User: The target is a bacterial plasmid stabilization protein, possibly a single domain of it: MRYVQWSHDALADLERQVITIAKDNPQAAHRVAKRIRATGDALAEFATGHPGRVSGTYEKSVTRLPYIIAYALSEDATVLTILHVIHTSRNWLADEWPE

The starting binder is this nanobody: EVQLLESGGGEVQPGGSLRLSCAASGSITDDDMLSWYRQAPGKQREWVSTIFFRGIPAYAESVKGRFTISRDNAKNTLYLQMSSLRAEDTAVYYCARLEEDPDNPDSGTLYWGQGTLVTVKP

Where do they meet?

Advisor: On a largely helical face of the target. With each chain numbered sequentially, not by an antibody scheme, the binder's CDR2 covers hydrophobic target residues including Leu14, Ile19 and Ala33, and its framework meets target Ala22 and Pro26. CDR1 and CDR3 reach target His30 and pair acidic side chains with target Lys34, Arg35 and Arg37. All structures and outcomes here are computed, not measured.

User: The first step is A58R+E100D+S107G. Binder Ala58 rests on target Ile19, binder Glu100 pairs with target Lys34, and binder Ser107 grazes target Arg31. What happens?

Advisor: The variant is predicted to bind more tightly and becomes the template, the design that later substitutions build on. Arg58 forms a salt bridge with target Glu15, Asp100 keeps the bridge to target Lys34, and Gly107 makes a backbone hydrogen bond with target Arg31. The added polar contacts may help, but no single substitution can take the credit.

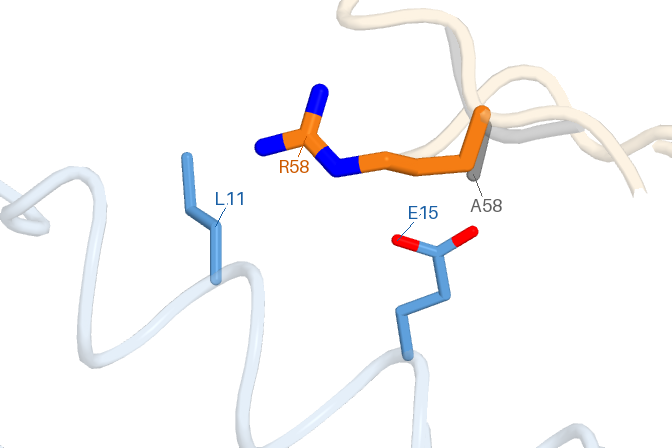
A58R near target Leu11 and Glu15, old binder overlaid on the new pose, with the old side chain gray, the new orange and target residues blue. Throughout, dashed lines are the polar contacts of just the one model drawn; the discussion ignores those that don't recur across predictions.

User: What about F52I+G107R? Phe52 touches target Leu14 and Val18, and Gly107 has that backbone bond.

Advisor: This is a far poorer predicted binder, so the template stays. No reliable placement emerges. Losing the ring or crowding the glycine's position could be responsible.

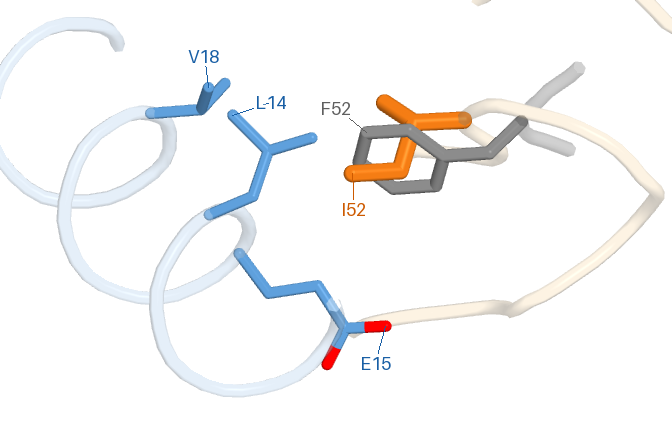
F52I beside target Leu14, Glu15 and Val18.

User: And L98V? Leu98 lies against target His30, Arg31 and Lys34.

Advisor: It is computed to be favorable and is carried forward. The binder shifts, setting Val98 against target Pro26, Gln27 and His30. Binder Tyr37 gains a hydrogen bond to the backbone of target Ala22, while binder Asp31 trades target Arg37 for His30. The shorter side chain probably lets the surfaces settle together differently.

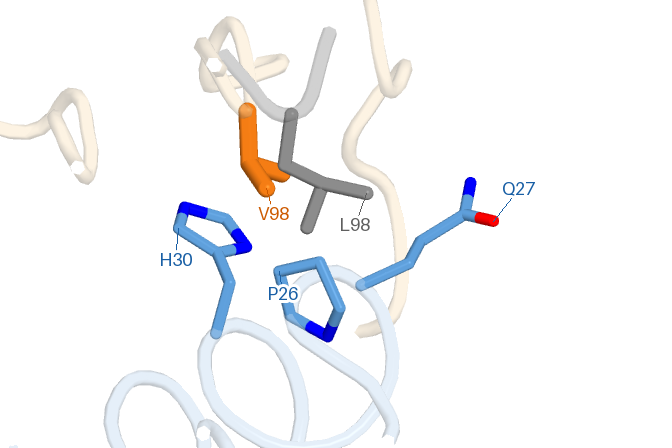
L98V with target Pro26, Gln27 and His30, old binder overlaid on the new pose.

User: Phe53 contacts target Ala33 and Arg37. How does F53Y fare?

Advisor: Predicted binding is about the same, and the template keeps phenylalanine. Tyr53 meets target Leu11 and Arg37, and binder Asp31 regains its salt bridge to that arginine. Either ring seems adequate here.

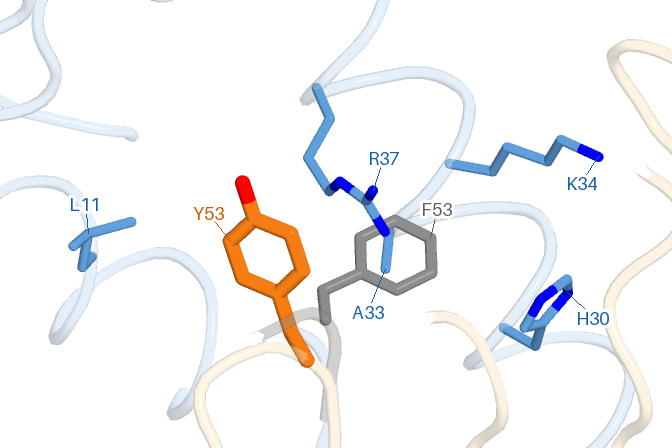
F53Y among target Leu11, Ala33 and Arg37.

User: Pro105 only brushes target Lys34. What does P105D do?

Advisor: It is computed to be neutral and is not kept. Asp105 stays at the fringe of target Lys34 and Arg35, probably too loosely engaged for its charge to matter.

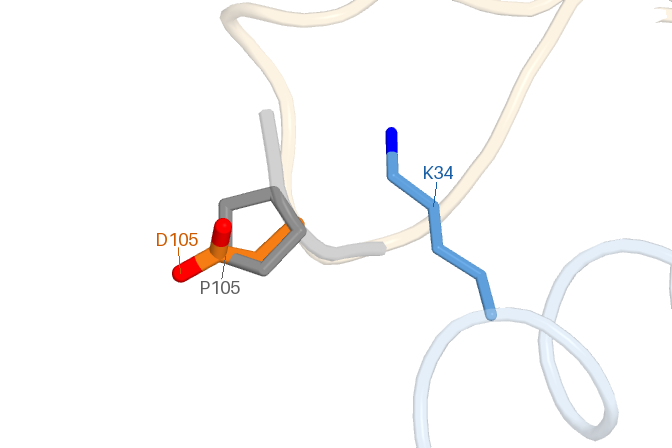
P105D near target Lys34.

User: Next is V98S, where valine touches target Pro26, Gln27 and His30.

Advisor: The variant is predicted to bind more weakly, so valine stays. Ser98 hydrogen-bonds to target His30 but gives up the other contacts, and binder Asp100 loses its hold on that histidine. A hydroxyl apparently cannot replace valine's nonpolar packing.

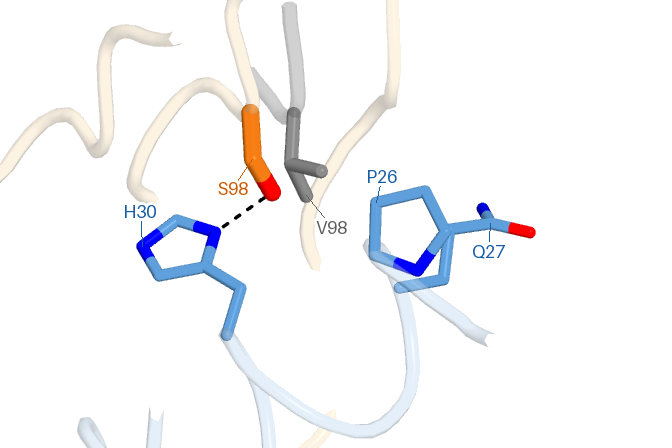
V98S with target Pro26, Gln27 and His30.

User: And F52Y? Phe52 now sits against target Leu14, Glu15, Val18 and Ala33.

Advisor: That gives a better predicted binder and a new template. Tyr52 lies against target Ala33 and Arg37 and hydrogen-bonds to the arginine. Binder Asp31 recovers its bridge to the same residue, and binder Phe53 moves from target Ala33 to Leu11. The hydroxyl plausibly gives the ring a polar anchor.

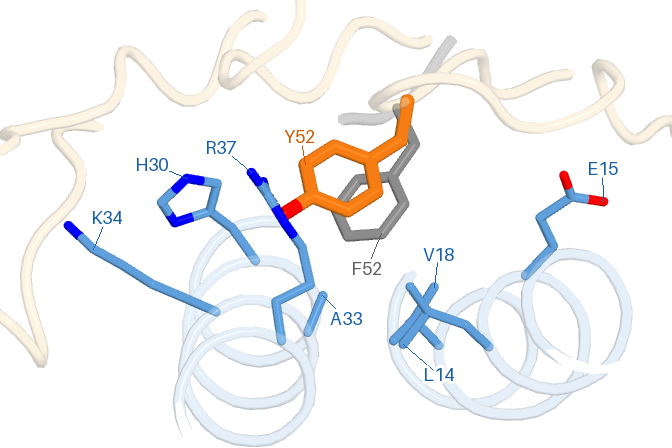
F52Y amid target Leu14, Val18, Ala33 and Arg37.

User: What of G55E+I56R+V98T? Gly55 skims target Glu15, Ile56 touches target His8 and has a backbone bond with target Glu15, and Val98 holds its usual patch.

Advisor: Together they are computed to be strongly unfavorable and are dropped. The complex is too uncertain to read contacts from, so the cost cannot be divided among the substitutions.

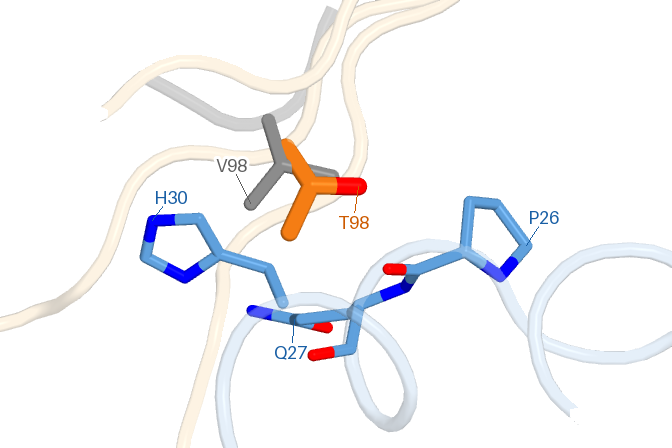
V98T overlaid on the earlier pose, with target Pro26, Gln27 and His30.

User: How about L34M+P57K? Neither binder residue has a steady contact with the target.

Advisor: The pair is predicted to bind more tightly and joins the template. Lys57 makes a backbone hydrogen bond with target Glu15, binder Ile56 gains target Leu11 and Leu14, and binder Thr50 gains target Ala22. Replacing proline may let CDR2 fit more closely, although binder Met34, still without a steady contact, could contribute indirectly.

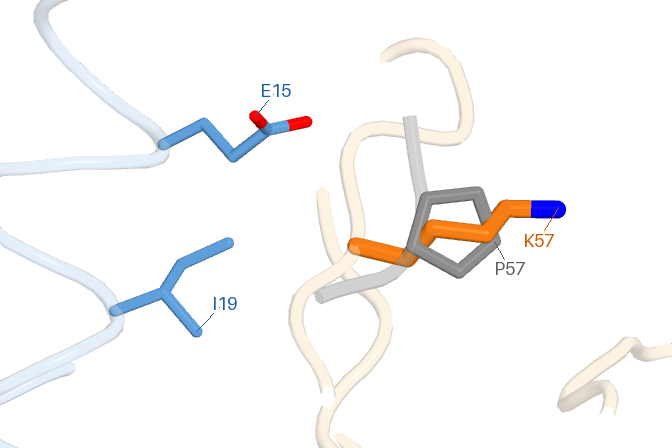
P57K beside target Glu15 and Ile19.

User: What does V98K do at the patch formed by target Pro26, Gln27 and His30?

Advisor: It makes a much poorer predicted binder and is discarded. No dependable arrangement is found. A long, charged side chain probably fits badly where valine sits.

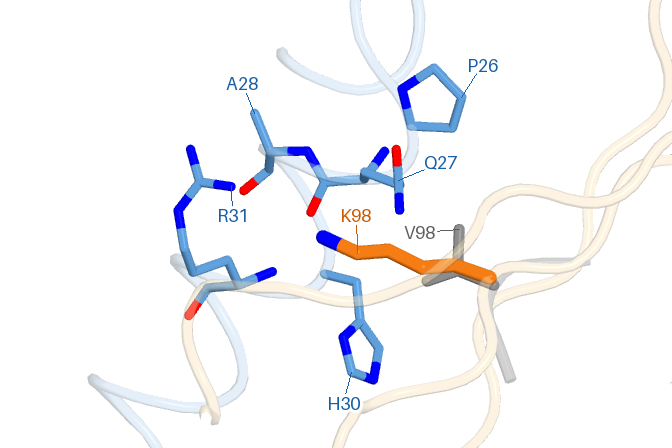
V98K overlaid on the earlier pose, with target Pro26, Gln27, His30 and Arg31.

User: Next is R58A+V98L+T109I. Arg58 lies along target Glu15, Arg16 and Ile19, Val98 is on the same patch, and Thr109 grazes target Gln27.

Advisor: This variant is predicted to bind far more weakly, leaving the template unchanged. The binder shifts: Ala58 retains only target Ile19, Leu98 only target His30, and Ile109 has no steady partner. Undoing two earlier substitutions likely costs packing, though Ile109 may share the blame.

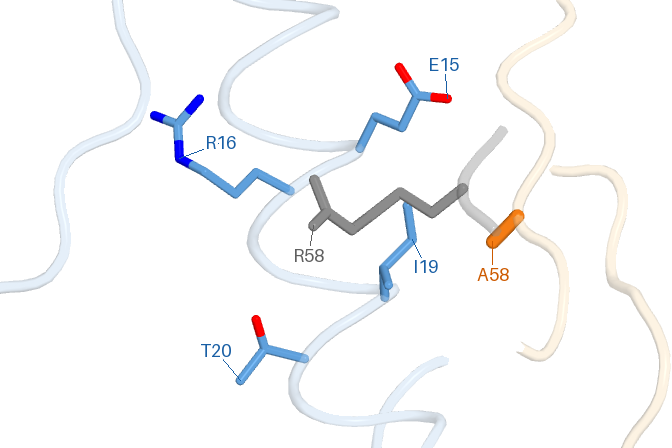
R58A with target Glu15, Arg16 and Ile19.

User: And R58E+D101W? Arg58 has those same neighbors, and Asp101 makes a backbone hydrogen bond with target Lys34.

Advisor: The combination is computed to be unfavorable and is set aside. Trp101 preserves the backbone bond, while Glu58 puts negative charge beside target Glu15. Repulsion is a likely cause, but the tryptophan's effect is not isolated.

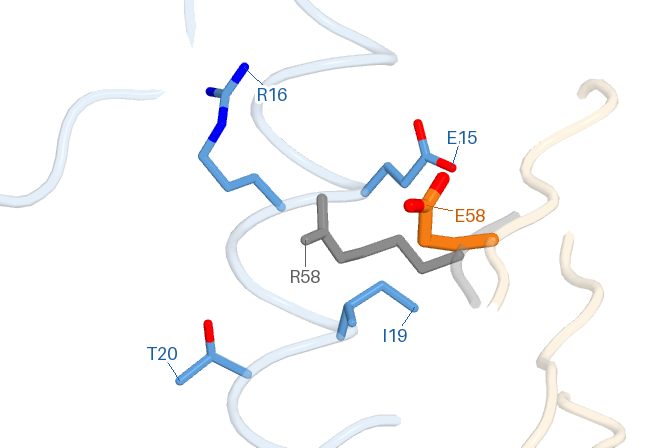
R58E with target Glu15, Arg16 and Ile19.

User: Ile56 touches target Leu11, Leu14, Glu15 and Ile19. What follows from I56G?

Advisor: A far poorer predicted binder, so isoleucine stays. Gly56 only skims target Glu15, and binder Tyr52 loses its packing against target Arg37. Removing the side chain probably uncovers the hydrophobic patch and may loosen the loop.

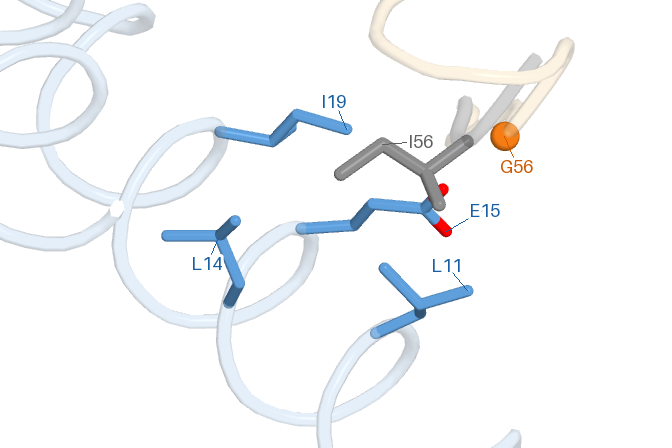
I56G amid target Leu11, Leu14, Glu15 and Ile19.

User: Asp106 leans on target Arg31 and forms a salt bridge with target Arg35. What about D106T?

Advisor: Predicted binding hardly changes, and the template keeps aspartate. Thr106 loses the bridge and only brushes target Arg31, suggesting that these contacts add little overall.

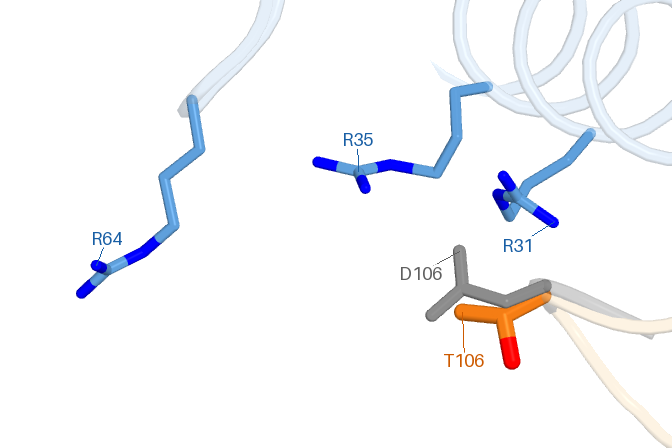
D106T near target Arg31 and Arg35.

User: How does V98F fare against target Pro26, Gln27 and His30?

Advisor: It is computed to be highly unfavorable and is not adopted. The binder cannot be placed with confidence. Since even leucine does worse than valine, the ring is probably too bulky.

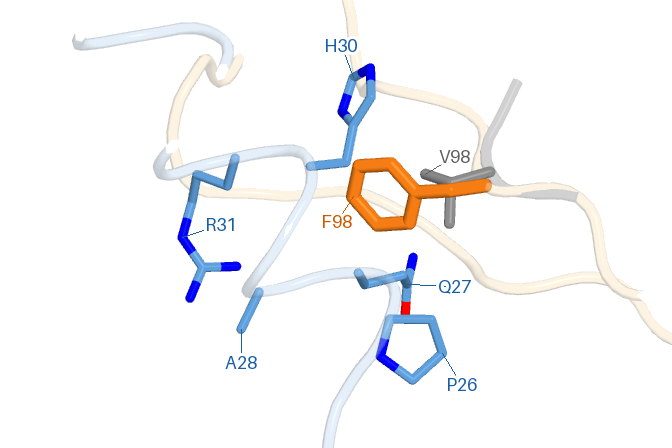
V98F overlaid on the earlier pose, with target Pro26, Gln27, His30 and Arg31.

User: And V98H, at that same patch?

Advisor: The variant is predicted to bind much more weakly, so valine remains. Its contacts are too uncertain to describe, but histidine's size and polarity may both count against it.

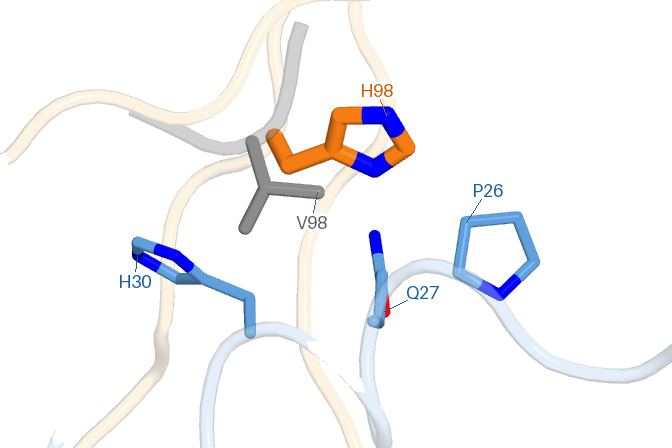
V98H with target Pro26, Gln27 and His30.

User: Lys57 has a backbone bond with target Glu15. What does K57N do?

Advisor: It yields a poorer predicted binder, and lysine is retained. Asn57 scarcely reaches target Glu15, while binder Thr50, Ile56 and Arg58 lose target Ala22, Leu11 and Arg16, respectively. Lysine thus seems to offer more than the absence of proline, perhaps through attraction to the glutamate.

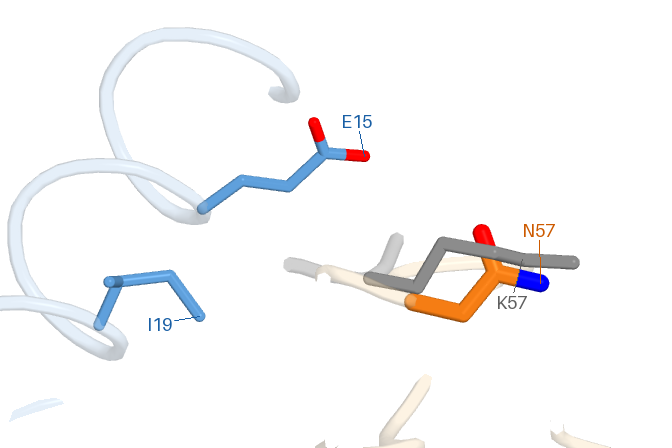
K57N beside target Glu15 and Ile19.

User: What about T50P+Y52I? Thr50 touches target Ile19 and Ala22, and Tyr52 engages target Ala33 and Arg37.

Advisor: The pair is computed to be very unfavorable and is dropped. Pro50 has no steady contact, Ile52 meets target Glu15 and Val18 instead, and binder Ile56 loses target Leu11 and Leu14. Proline may distort the backbone, and isoleucine cannot supply tyrosine's hydrogen bond. Either could matter.

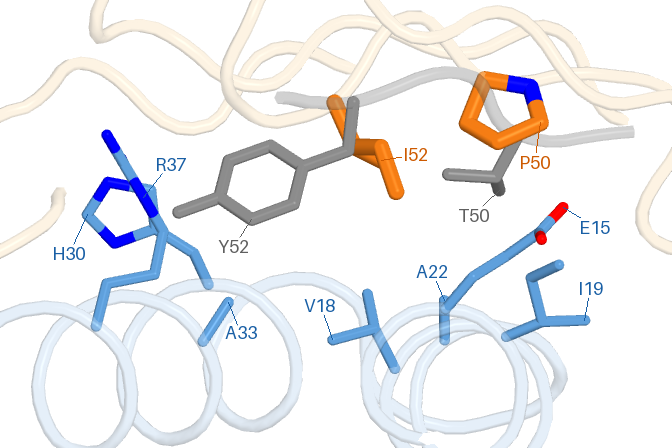
T50P+Y52I with target Glu15, Val18, Ile19, Ala22, Ala33 and Arg37.

User: Which design comes out best overall?

Advisor: The template carrying L34M+F52Y+P57K+A58R+L98V+E100D+S107G is a far better predicted binder than the start, with a confidently modelled interface. Its sequence is: EVQLLESGGGEVQPGGSLRLSCAASGSITDDDMMSWYRQAPGKQREWVSTIYFRGIKRYAESVKGRFTISRDNAKNTLYLQMSSLRAEDTAVYYCARVEDDPDNPDGGTLYWGQGTLVTVKP

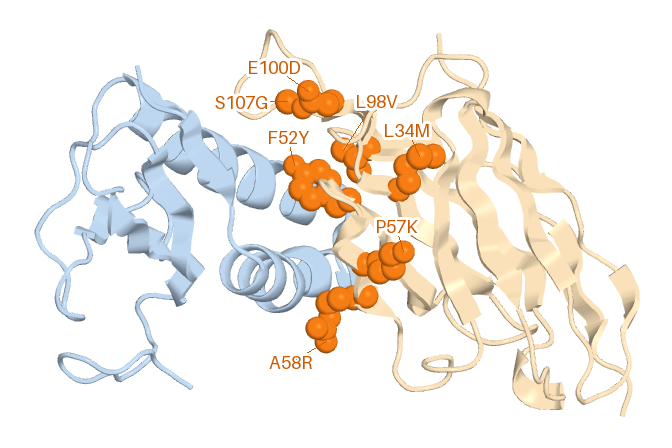
The whole final complex, target pale blue and binder pale orange, with side chains that differ from the start as orange spheres.

User: So what does this target want from a binder?

Advisor: The predictions favor a compact, nonpolar side chain at binder position 98, against target Pro26, Gln27 and His30. Valine does better there than leucine or serine, and far better than lysine, phenylalanine or histidine.

In CDR2, they favor hydrophobic Ile56 over target Leu11, Leu14 and Ile19, and Tyr52, whose ring and hydroxyl suit target Ala33 and Arg37. Binder position 53 accepts phenylalanine or tyrosine. Near target Glu15 they favor the binder's basic Lys57 and Arg58, though the evidence for Arg58 comes only from combined substitutions.

Binder Asp31 and Asp100 pair with target Arg37 and Lys34 in the model, but adding an acid at binder position 105 or removing one at 106 makes little predicted difference. The things to avoid are bulk or polarity at binder position 98, stripping the side chain from 56 and, more tentatively, an acid at 58 or the loss of the ring at 52.